# Substitutions in a nanobody designed against a *Cellulomonas uda* family I36 peptidase inhibitor

A loop tryptophan is the most distinctive residue of this site on the peptidase inhibitor family I36 protein of *Cellulomonas uda*. It shares the surface with several arginines, valines and polar residues. The binder is a nanobody (VHH), and both chains are numbered sequentially, without an antibody scheme.

Target sequence: MPALALADSGDGKTACNVGEICFARDDATVRYQKHFWYGASHDNYYFWDTVENDPDGSELKNNADQVRNRDRTCDVKVIDDRGLLPDDVQTIPNNGVWTPLKDSVDNENDRHERVC

Starting binder: EVQLVESGGGLVQAGGSLRLSCVASGITVRLNVMAWYRQPPGNERDWVATIDDDIIKYADSVKGRFTVSRDNAKNTLYLQMNSLEPEDTATYYCWDNNNQIWGQGTLVTVSS

Backbone model:
Amino acid sequence: MPALALADSGDGKTACNVGEICFARDDATVRYQKHFWYGASHDNYYFWDTVENDPDGSELKNNADQVRNRDRTCDVKVIDDRGLLPDDVQTIPNNGVWTPLKDSVDNENDRHERVC
Amino acid sequence: EVQLVESGGGLVQAGGSLRLSCVASGITVRLNVMAWYRQPPGNERDWVATIDDDIIKYADSVKGRFTVSRDNAKNTLYLQMNSLEPEDTATYYCWDNNNQIWGQGTLVTVSS
């Protein structure tokens, strides 16, 4: 078994690999990305610069513009947690392509979950 | 410069078939994640299918009727559409996921 806490953050490499759920910071490029194998809270994660291959320093939480779902079997639900209000949610199929987040969760992303 | 040029659209009767082509330049289709989308009149662009090396995925609405393939010698992506229905009426777009580039689109109209 790999170290379980680190396994949920993807492999930290530049490519969004098969099996991963990937977020991009910008709407016109996918240079700055964060990768996951499973669902996660977006607290305390930071984007990676896939061109320079080093940390970007931008926080993932509330800063994602695109998602790419390469999970093998499950949809992914991107969630804006709103406390007492109903959450805003966007569900992305595992179609393997970068998908813009809709206005209700764009730059409002708090966590994601797999939907199997 | 990356360019994607779709062709093969037209008017077809329900139950008919049509093959769309997407000729690419500035990229190698085999090496990129490529997709087909469609935009019905007055609606948002919907994902249709993705080809990622040996992995091909289809939207539920087209499974069993549509087939994606490519011809590496011609650097061309295809969408074979069978058993067409009026709800398949849309402008069909080729998408290069790696460069995030759209083609110009080709119109498919399915008449009842």

In the starting model, the binder's framework Trp47 rests against target Asn95. In CDR2, Thr50 hydrogen-bonds to the backbone of target Asn95 and touches target Val97, Asp52 forms a salt bridge with target Arg70, Ile55 lies against target Val18, and Lys57 bonds to the backbone of target Asn94. In CDR3, Asn97 touches target Val97 and bonds to the backbone of target Trp98, while Gln100 hydrogen-bonds to target Gln66.

All structures and outcomes here are computed predictions, untested by experiment. Each mutant is made from the running best and compared with it, and substitutions always refer to the binder.

## Asn97→Leu

Modeling suggests that, upon Asn97→Leu, the binder loses much of its affinity. The asparagine touches target Val97 and hydrogen-bonds to the backbone of target Trp98. Leucine is similar in size but has no polar group, which may explain the loss, although the mutant cannot be placed reliably on the target.

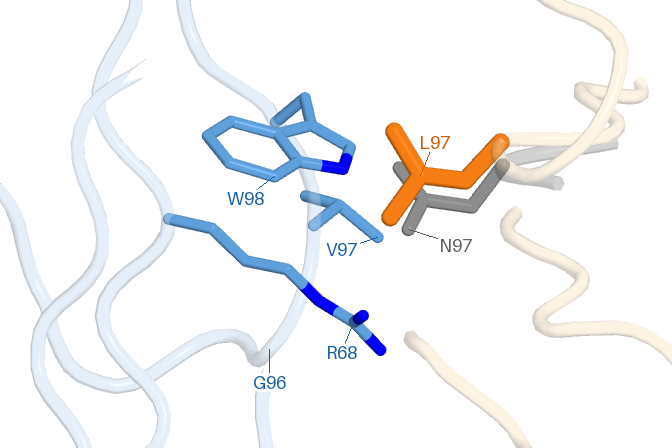
Asn97→Leu is overlaid on the earlier pose, with the old side chain gray, the new one orange, and target Arg68, Val97 and Trp98 blue. In every panel, a dashed line is a polar contact in that particular model; the text follows the consensus of the predictions, so the two can differ.

## Lys57→Arg + Asn97→Asp + Gln100→Leu

The Lys57→Arg + Asn97→Asp + Gln100→Leu mutant is predicted to bind far more tightly than the running best. Arg57 keeps the hydrogen bond to the backbone of target Asn94 and also reaches that of target Asp71. Asp97 preserves the asparagine's contacts while adding a salt bridge to target Arg68 and packing against target Trp98. Leu100 trades the bond to target Gln66 for contact with target Thr29 and Trp98.

Charge pairing and nonpolar burial plausibly both help, but no single substitution can be credited. All three are carried forward.

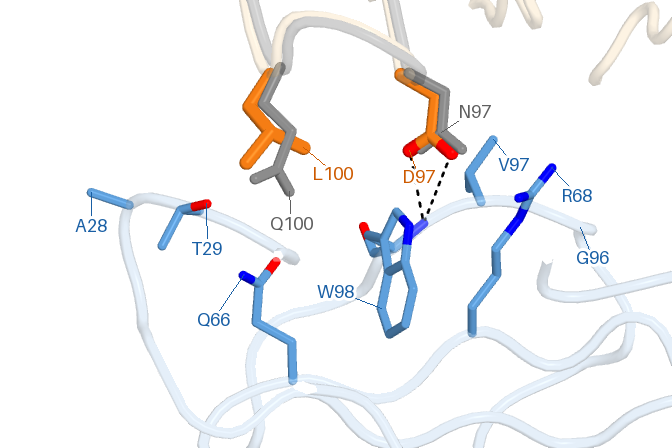
Gln100→Leu and Asn97→Asp are shown with target Thr29, Gln66, Arg68 and Trp98.

## Asp52→Pro + Ile55→Phe + Asp97→Gln

Asp52→Pro + Ile55→Phe + Asp97→Gln is predicted to be strongly affinity-lowering. Asp52 pairs with target Arg68 and Arg70 in the running best, whereas proline makes no lasting contact. Gln97 keeps the backbone hydrogen bond but loses the salt bridge, and Phe55 lies against target Arg72 instead of Val18. Binder Leu100 also leaves target Thr29 and Trp98, and binder Arg57 sits near the like charge of target Arg70. Removing acids from this basic patch is a likely cause.

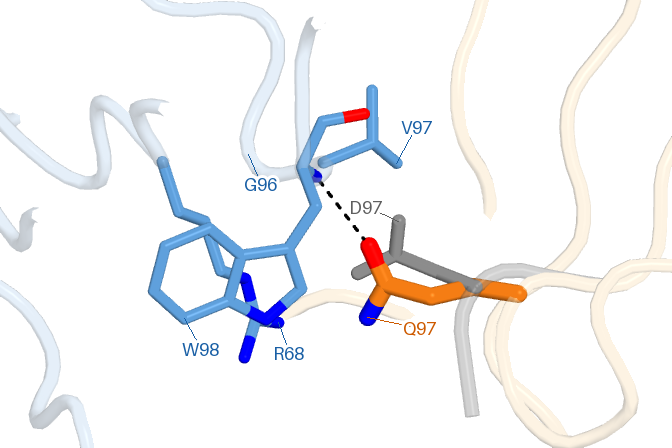
Asp97→Gln is shown with target Arg68, Val97 and Trp98.

## Asp53→Gly

For Asp53→Gly, computed binding is on par with that of the running best. Neither residue engages the target consistently, so this acid, unlike its neighbor, appears to lie outside the interface. The substitution is not kept.

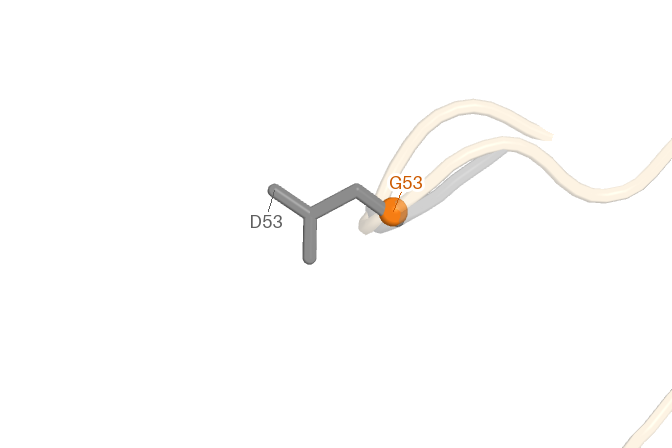
Asp53→Gly is shown with no target residue near enough to draw.

## Thr50→Ile + Asp97→Gly + Leu100→Ile

Modeling suggests that Thr50→Ile + Asp97→Gly + Leu100→Ile costs the binder a great deal of affinity. No dependable pose emerges. Ile50 lacks the hydroxyl that presumably bonds to target Asn95, Gly97 has no side chain to pair with target Arg68, and Ile100 presents a different shape to target Trp98. Their effects cannot be separated.

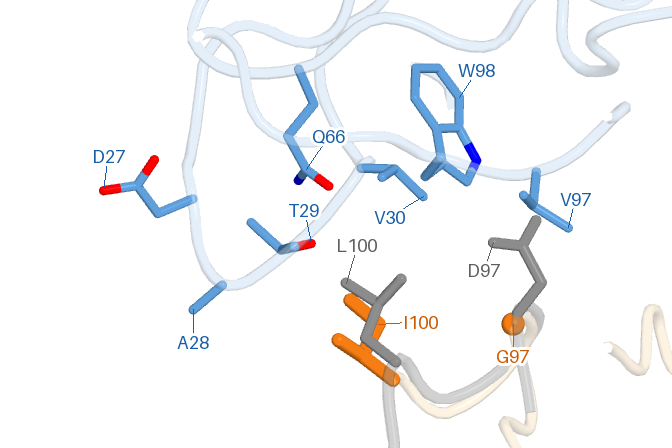
Leu100→Ile and Asp97→Gly are overlaid on the earlier pose beside target Thr29, Val97 and Trp98.

## Leu100→Lys

The Leu100→Lys mutant is expected to bind about as tightly as the running best. Lysine gives up the packing against target Thr29 and Trp98 and hydrogen-bonds to target Gln66. Binder Asp97 loses its salt bridge to target Arg68, and binder Trp95 its contact with target Val97. The new bond may compensate, though the contacts do not fully explain the tie. Leucine stays.

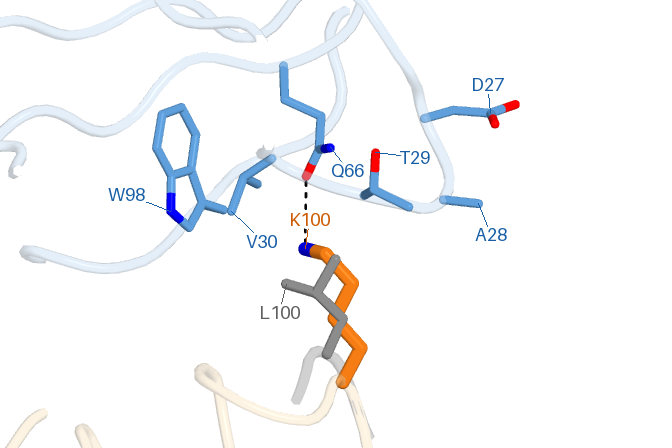
Leu100→Lys is shown with target Thr29, Gln66 and Trp98.

## Asp52→Leu

Asp52→Leu is modeled as sharply affinity-lowering. It removes the carboxylate that bridges target Arg68 and Arg70, and the binder's placement becomes uncertain. Because the substitution comes alone, it supports the inference that these arginines need a negative partner here, for which similar bulk is no replacement.

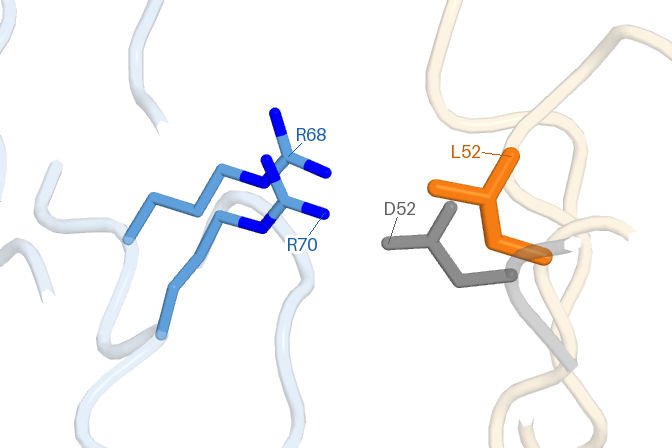
Asp52→Leu is overlaid on the earlier pose beside target Arg68 and Arg70.

## Ile55→Asp

With Ile55→Asp, predicted binding is stronger than that of the running best. A nonpolar contact with target Val18 gives way to a salt bridge with target Arg70. Binder Arg57 now lies close to that same arginine, but the added acid plausibly offsets the repulsion. Asp55 is carried forward.

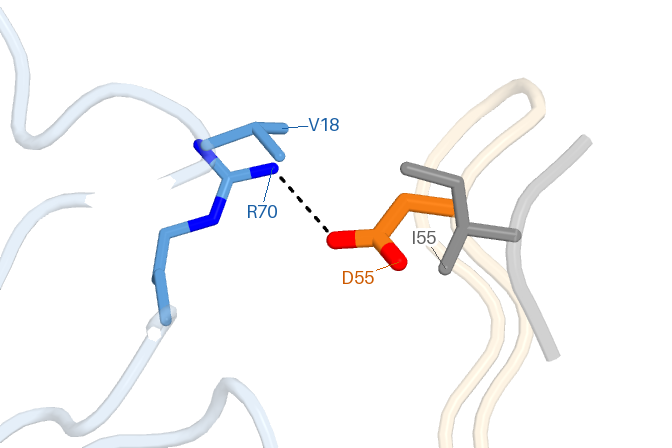
Ile55→Asp is shown with target Val18 and Arg70.

## Arg57→Pro

Upon Arg57→Pro, modeling indicates a large loss of affinity. The arginine hydrogen-bonds to the backbone of target Arg70, Asp71 and Asn94, whereas proline only grazes target Asn95. The salt bridges from binder Asp52 to target Arg68 and from binder Asp55 to target Arg70 also disappear, and new contacts with target Pro93 and Val30 evidently do not make up for this. Proline cannot donate hydrogen bonds and may also distort CDR2.

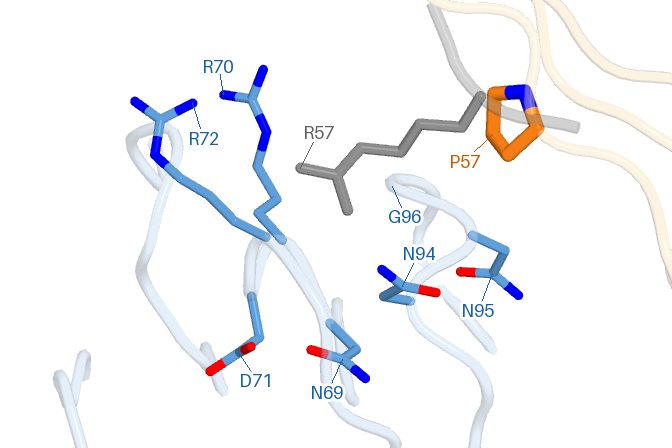
Arg57→Pro is shown with target Arg70, Asp71, Asn94 and Asn95.

## Val33→Leu + Thr50→Val + Asp97→Glu

The Val33→Leu + Thr50→Val + Asp97→Glu mutant is predicted to bind far less tightly than the running best. Its pose is too uncertain to assign contacts. Leu33 adds bulk where the CDR1 valine just brushes target Arg68, Gly96 and Val97. Val50 removes a hydroxyl, and Glu97 keeps the charge on a longer side chain. Any of these could spoil the fit.

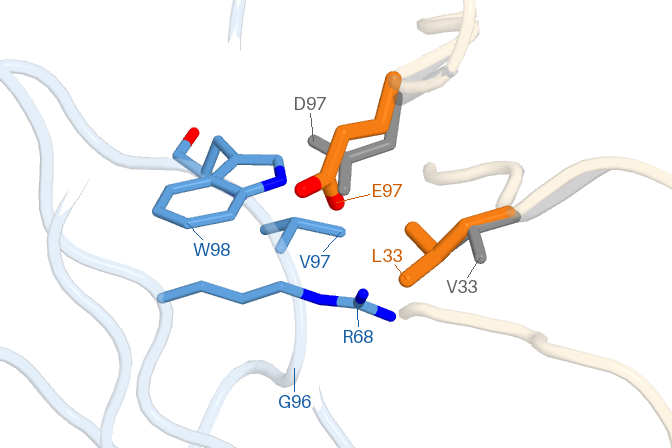
Asp97→Glu and Val33→Leu are overlaid on the earlier pose beside target Arg68, Gly96, Val97 and Trp98.

## Thr50→Ser + Asp97→Asn + Leu100→Ser

Thr50→Ser + Asp97→Asn + Leu100→Ser is computed to be affinity-lowering. Ser50 and Asn97 keep the hydrogen bonds to the backbone of target Asn95 and Trp98, which may limit the damage. However, Ser50 no longer touches target Val97, Asn97 forms no salt bridge with target Arg68, and Ser100 loses the leucine's packing against target Ala28, Thr29 and Trp98.

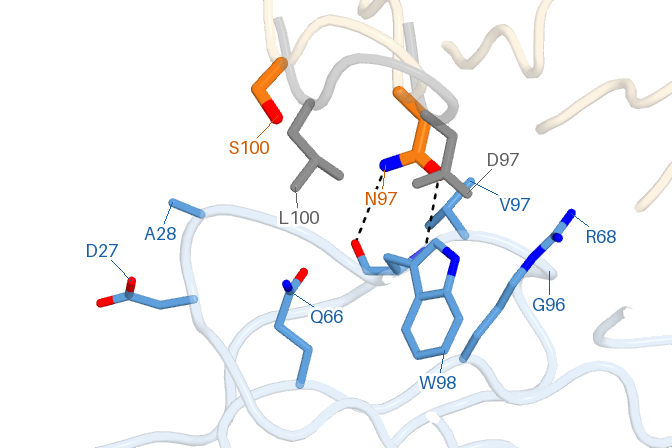
Asp97→Asn and Leu100→Ser are shown with target Ala28, Arg68, Val97 and Trp98.

## Ala35→Arg

For Ala35→Arg, modeled binding is far weaker than that of the running best. The CDR1 alanine makes only glancing contact with target Val97, and the mutant finds no convincing pose. A long, positive side chain probably lacks room here and may also be repelled by target Arg68.

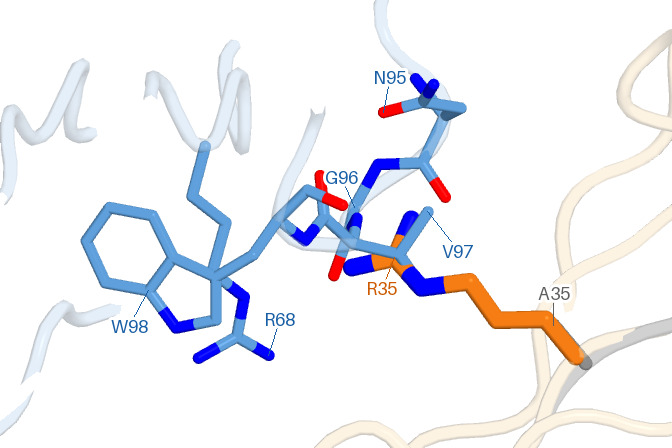
Ala35→Arg is overlaid on the earlier pose beside target Arg68, Asn95, Val97 and Trp98.

## Asp52→Pro + Asp55→Glu + Leu100→Tyr

Modeling suggests that affinity falls steeply upon Asp52→Pro + Asp55→Glu + Leu100→Tyr. The new contacts cannot be read with confidence. Losing the acid that pairs with target Arg68 and Arg70 could suffice, as Asp52→Leu suggests, so little can be concluded about the longer Glu55 or the aromatic Tyr100.

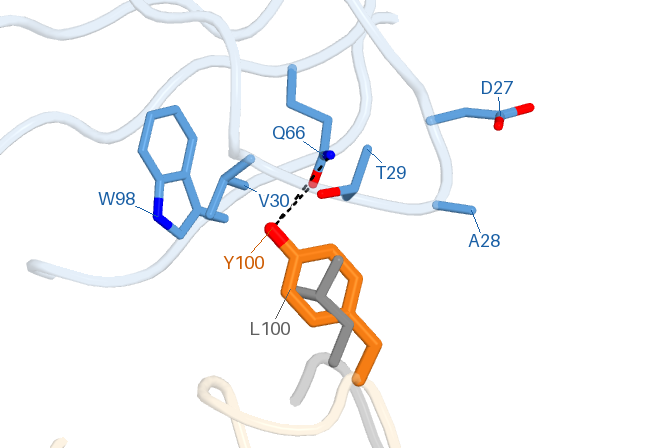
Leu100→Tyr is shown with target Ala28, Thr29, Val30 and Trp98.

## Ala35→Trp

The Ala35→Trp mutant is expected to bind much less tightly than the running best. A large indole replaces the methyl group beside target Val97, and no reliable complex results. Since charged and aromatic replacements fare alike here, crowding is the simplest explanation.

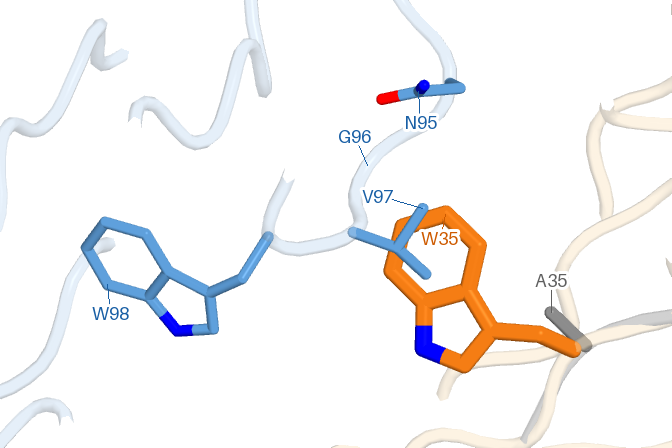
Ala35→Trp is overlaid on the earlier pose beside target Asn95, Gly96, Val97 and Trp98.

## Val33→Trp + Asp52→Tyr + Asp97→Trp

Val33→Trp + Asp52→Tyr + Asp97→Trp is predicted to be severely affinity-lowering. Aromatic rings replace the acids that pair with target Arg68, and another occupies the nearby binder position 33. Lost charge pairing and crowding probably combine, though the pose is too doubtful to show this.

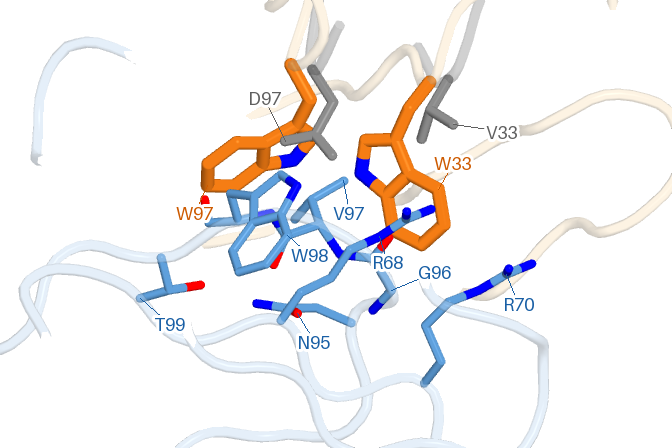
Asp97→Trp and Val33→Trp are overlaid on the earlier pose beside target Arg68, Arg70, Val97 and Trp98.

## Val33→Ala

With Val33→Ala, computed binding is stronger than that of the running best. Valine lightly contacts target Arg68, Gly96 and Val97, while alanine skims only the arginine. The gains appear elsewhere, as binder Arg57 meets target Gly96 and binder Leu100 meets target Val30. The smaller side chain may let the surfaces settle closer together. Ala33 is carried forward.

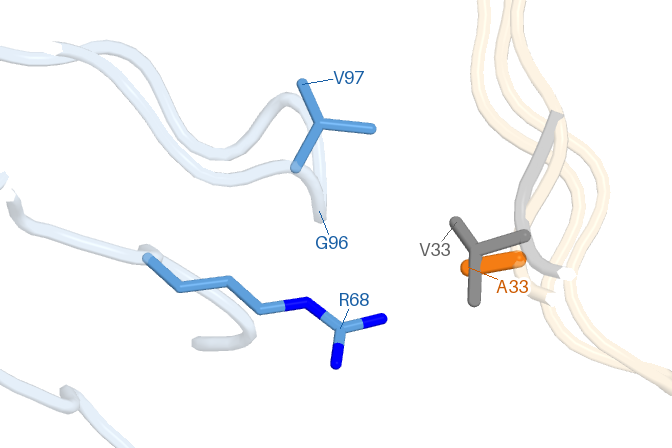
Val33→Ala is shown with target Arg68, Gly96 and Val97.

## Leu100→Asp

Modeling suggests that, upon Leu100→Asp, the binder loses much of its affinity. Leucine nestles against target Ala28, Thr29, Val30 and Trp98, whereas aspartate holds no stable contact. Binder Asp97 also loses its salt bridge to target Arg68, but Leu100→Lys tolerates that loss. A likelier cause is that a short acid suits this largely nonpolar patch poorly, particularly with target Asp27 nearby.

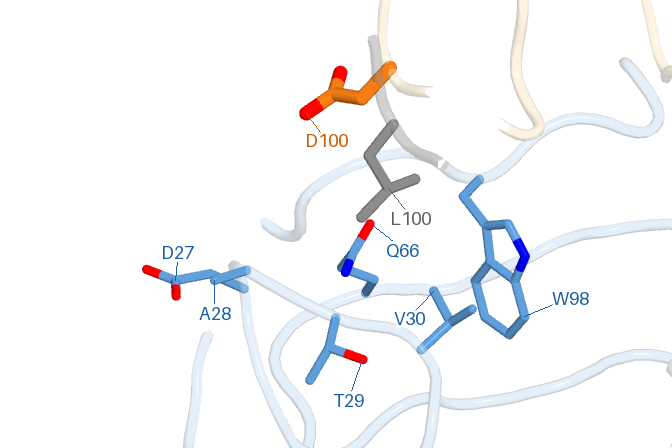
Leu100→Asp is shown with target Asp27, Ala28, Thr29, Val30 and Trp98.

## The resulting design

The overall best design carries Val33→Ala + Ile55→Asp + Lys57→Arg + Asn97→Asp + Gln100→Leu. Its interface is modeled with confidence, and it is predicted to bind far more tightly than the starting nanobody.

Final binder: EVQLVESGGGLVQAGGSLRLSCVASGITVRLNAMAWYRQPPGNERDWVATIDDDDIRYADSVKGRFTVSRDNAKNTLYLQMNSLEPEDTATYYCWDDNNLIWGQGTLVTVSS

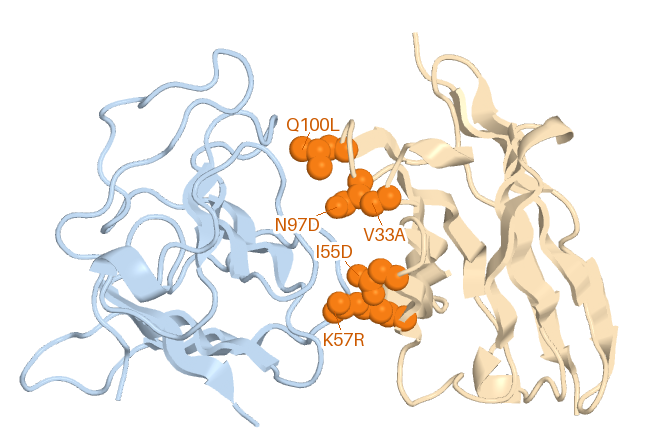
The whole final complex is shown with the target pale blue, the binder pale orange, and side chains that differ from the start as orange spheres.

## What this target wants from a binder

The predictions favor aspartates at binder positions 52, 55 and 97, facing target Arg68 and Arg70. Single substitutions support the first two, whereas the case for Asp97 rests on combined mutants. They also favor hydrogen bonds to the target's loop backbone from binder Thr50, Arg57 and Asp97, with binder Trp47, never varied, resting on target Asn95. At binder position 100, leucine covers the patch around target Trp98, and lysine does about as well while reaching target Gln66. Binder positions 33 and 35 do best with alanine.

The models disfavor bulk at those CDR1 positions, loss of the acid at 52, proline at 57, leucine at 97 and aspartate at 100. Negative charge appears to help only where it meets a target arginine.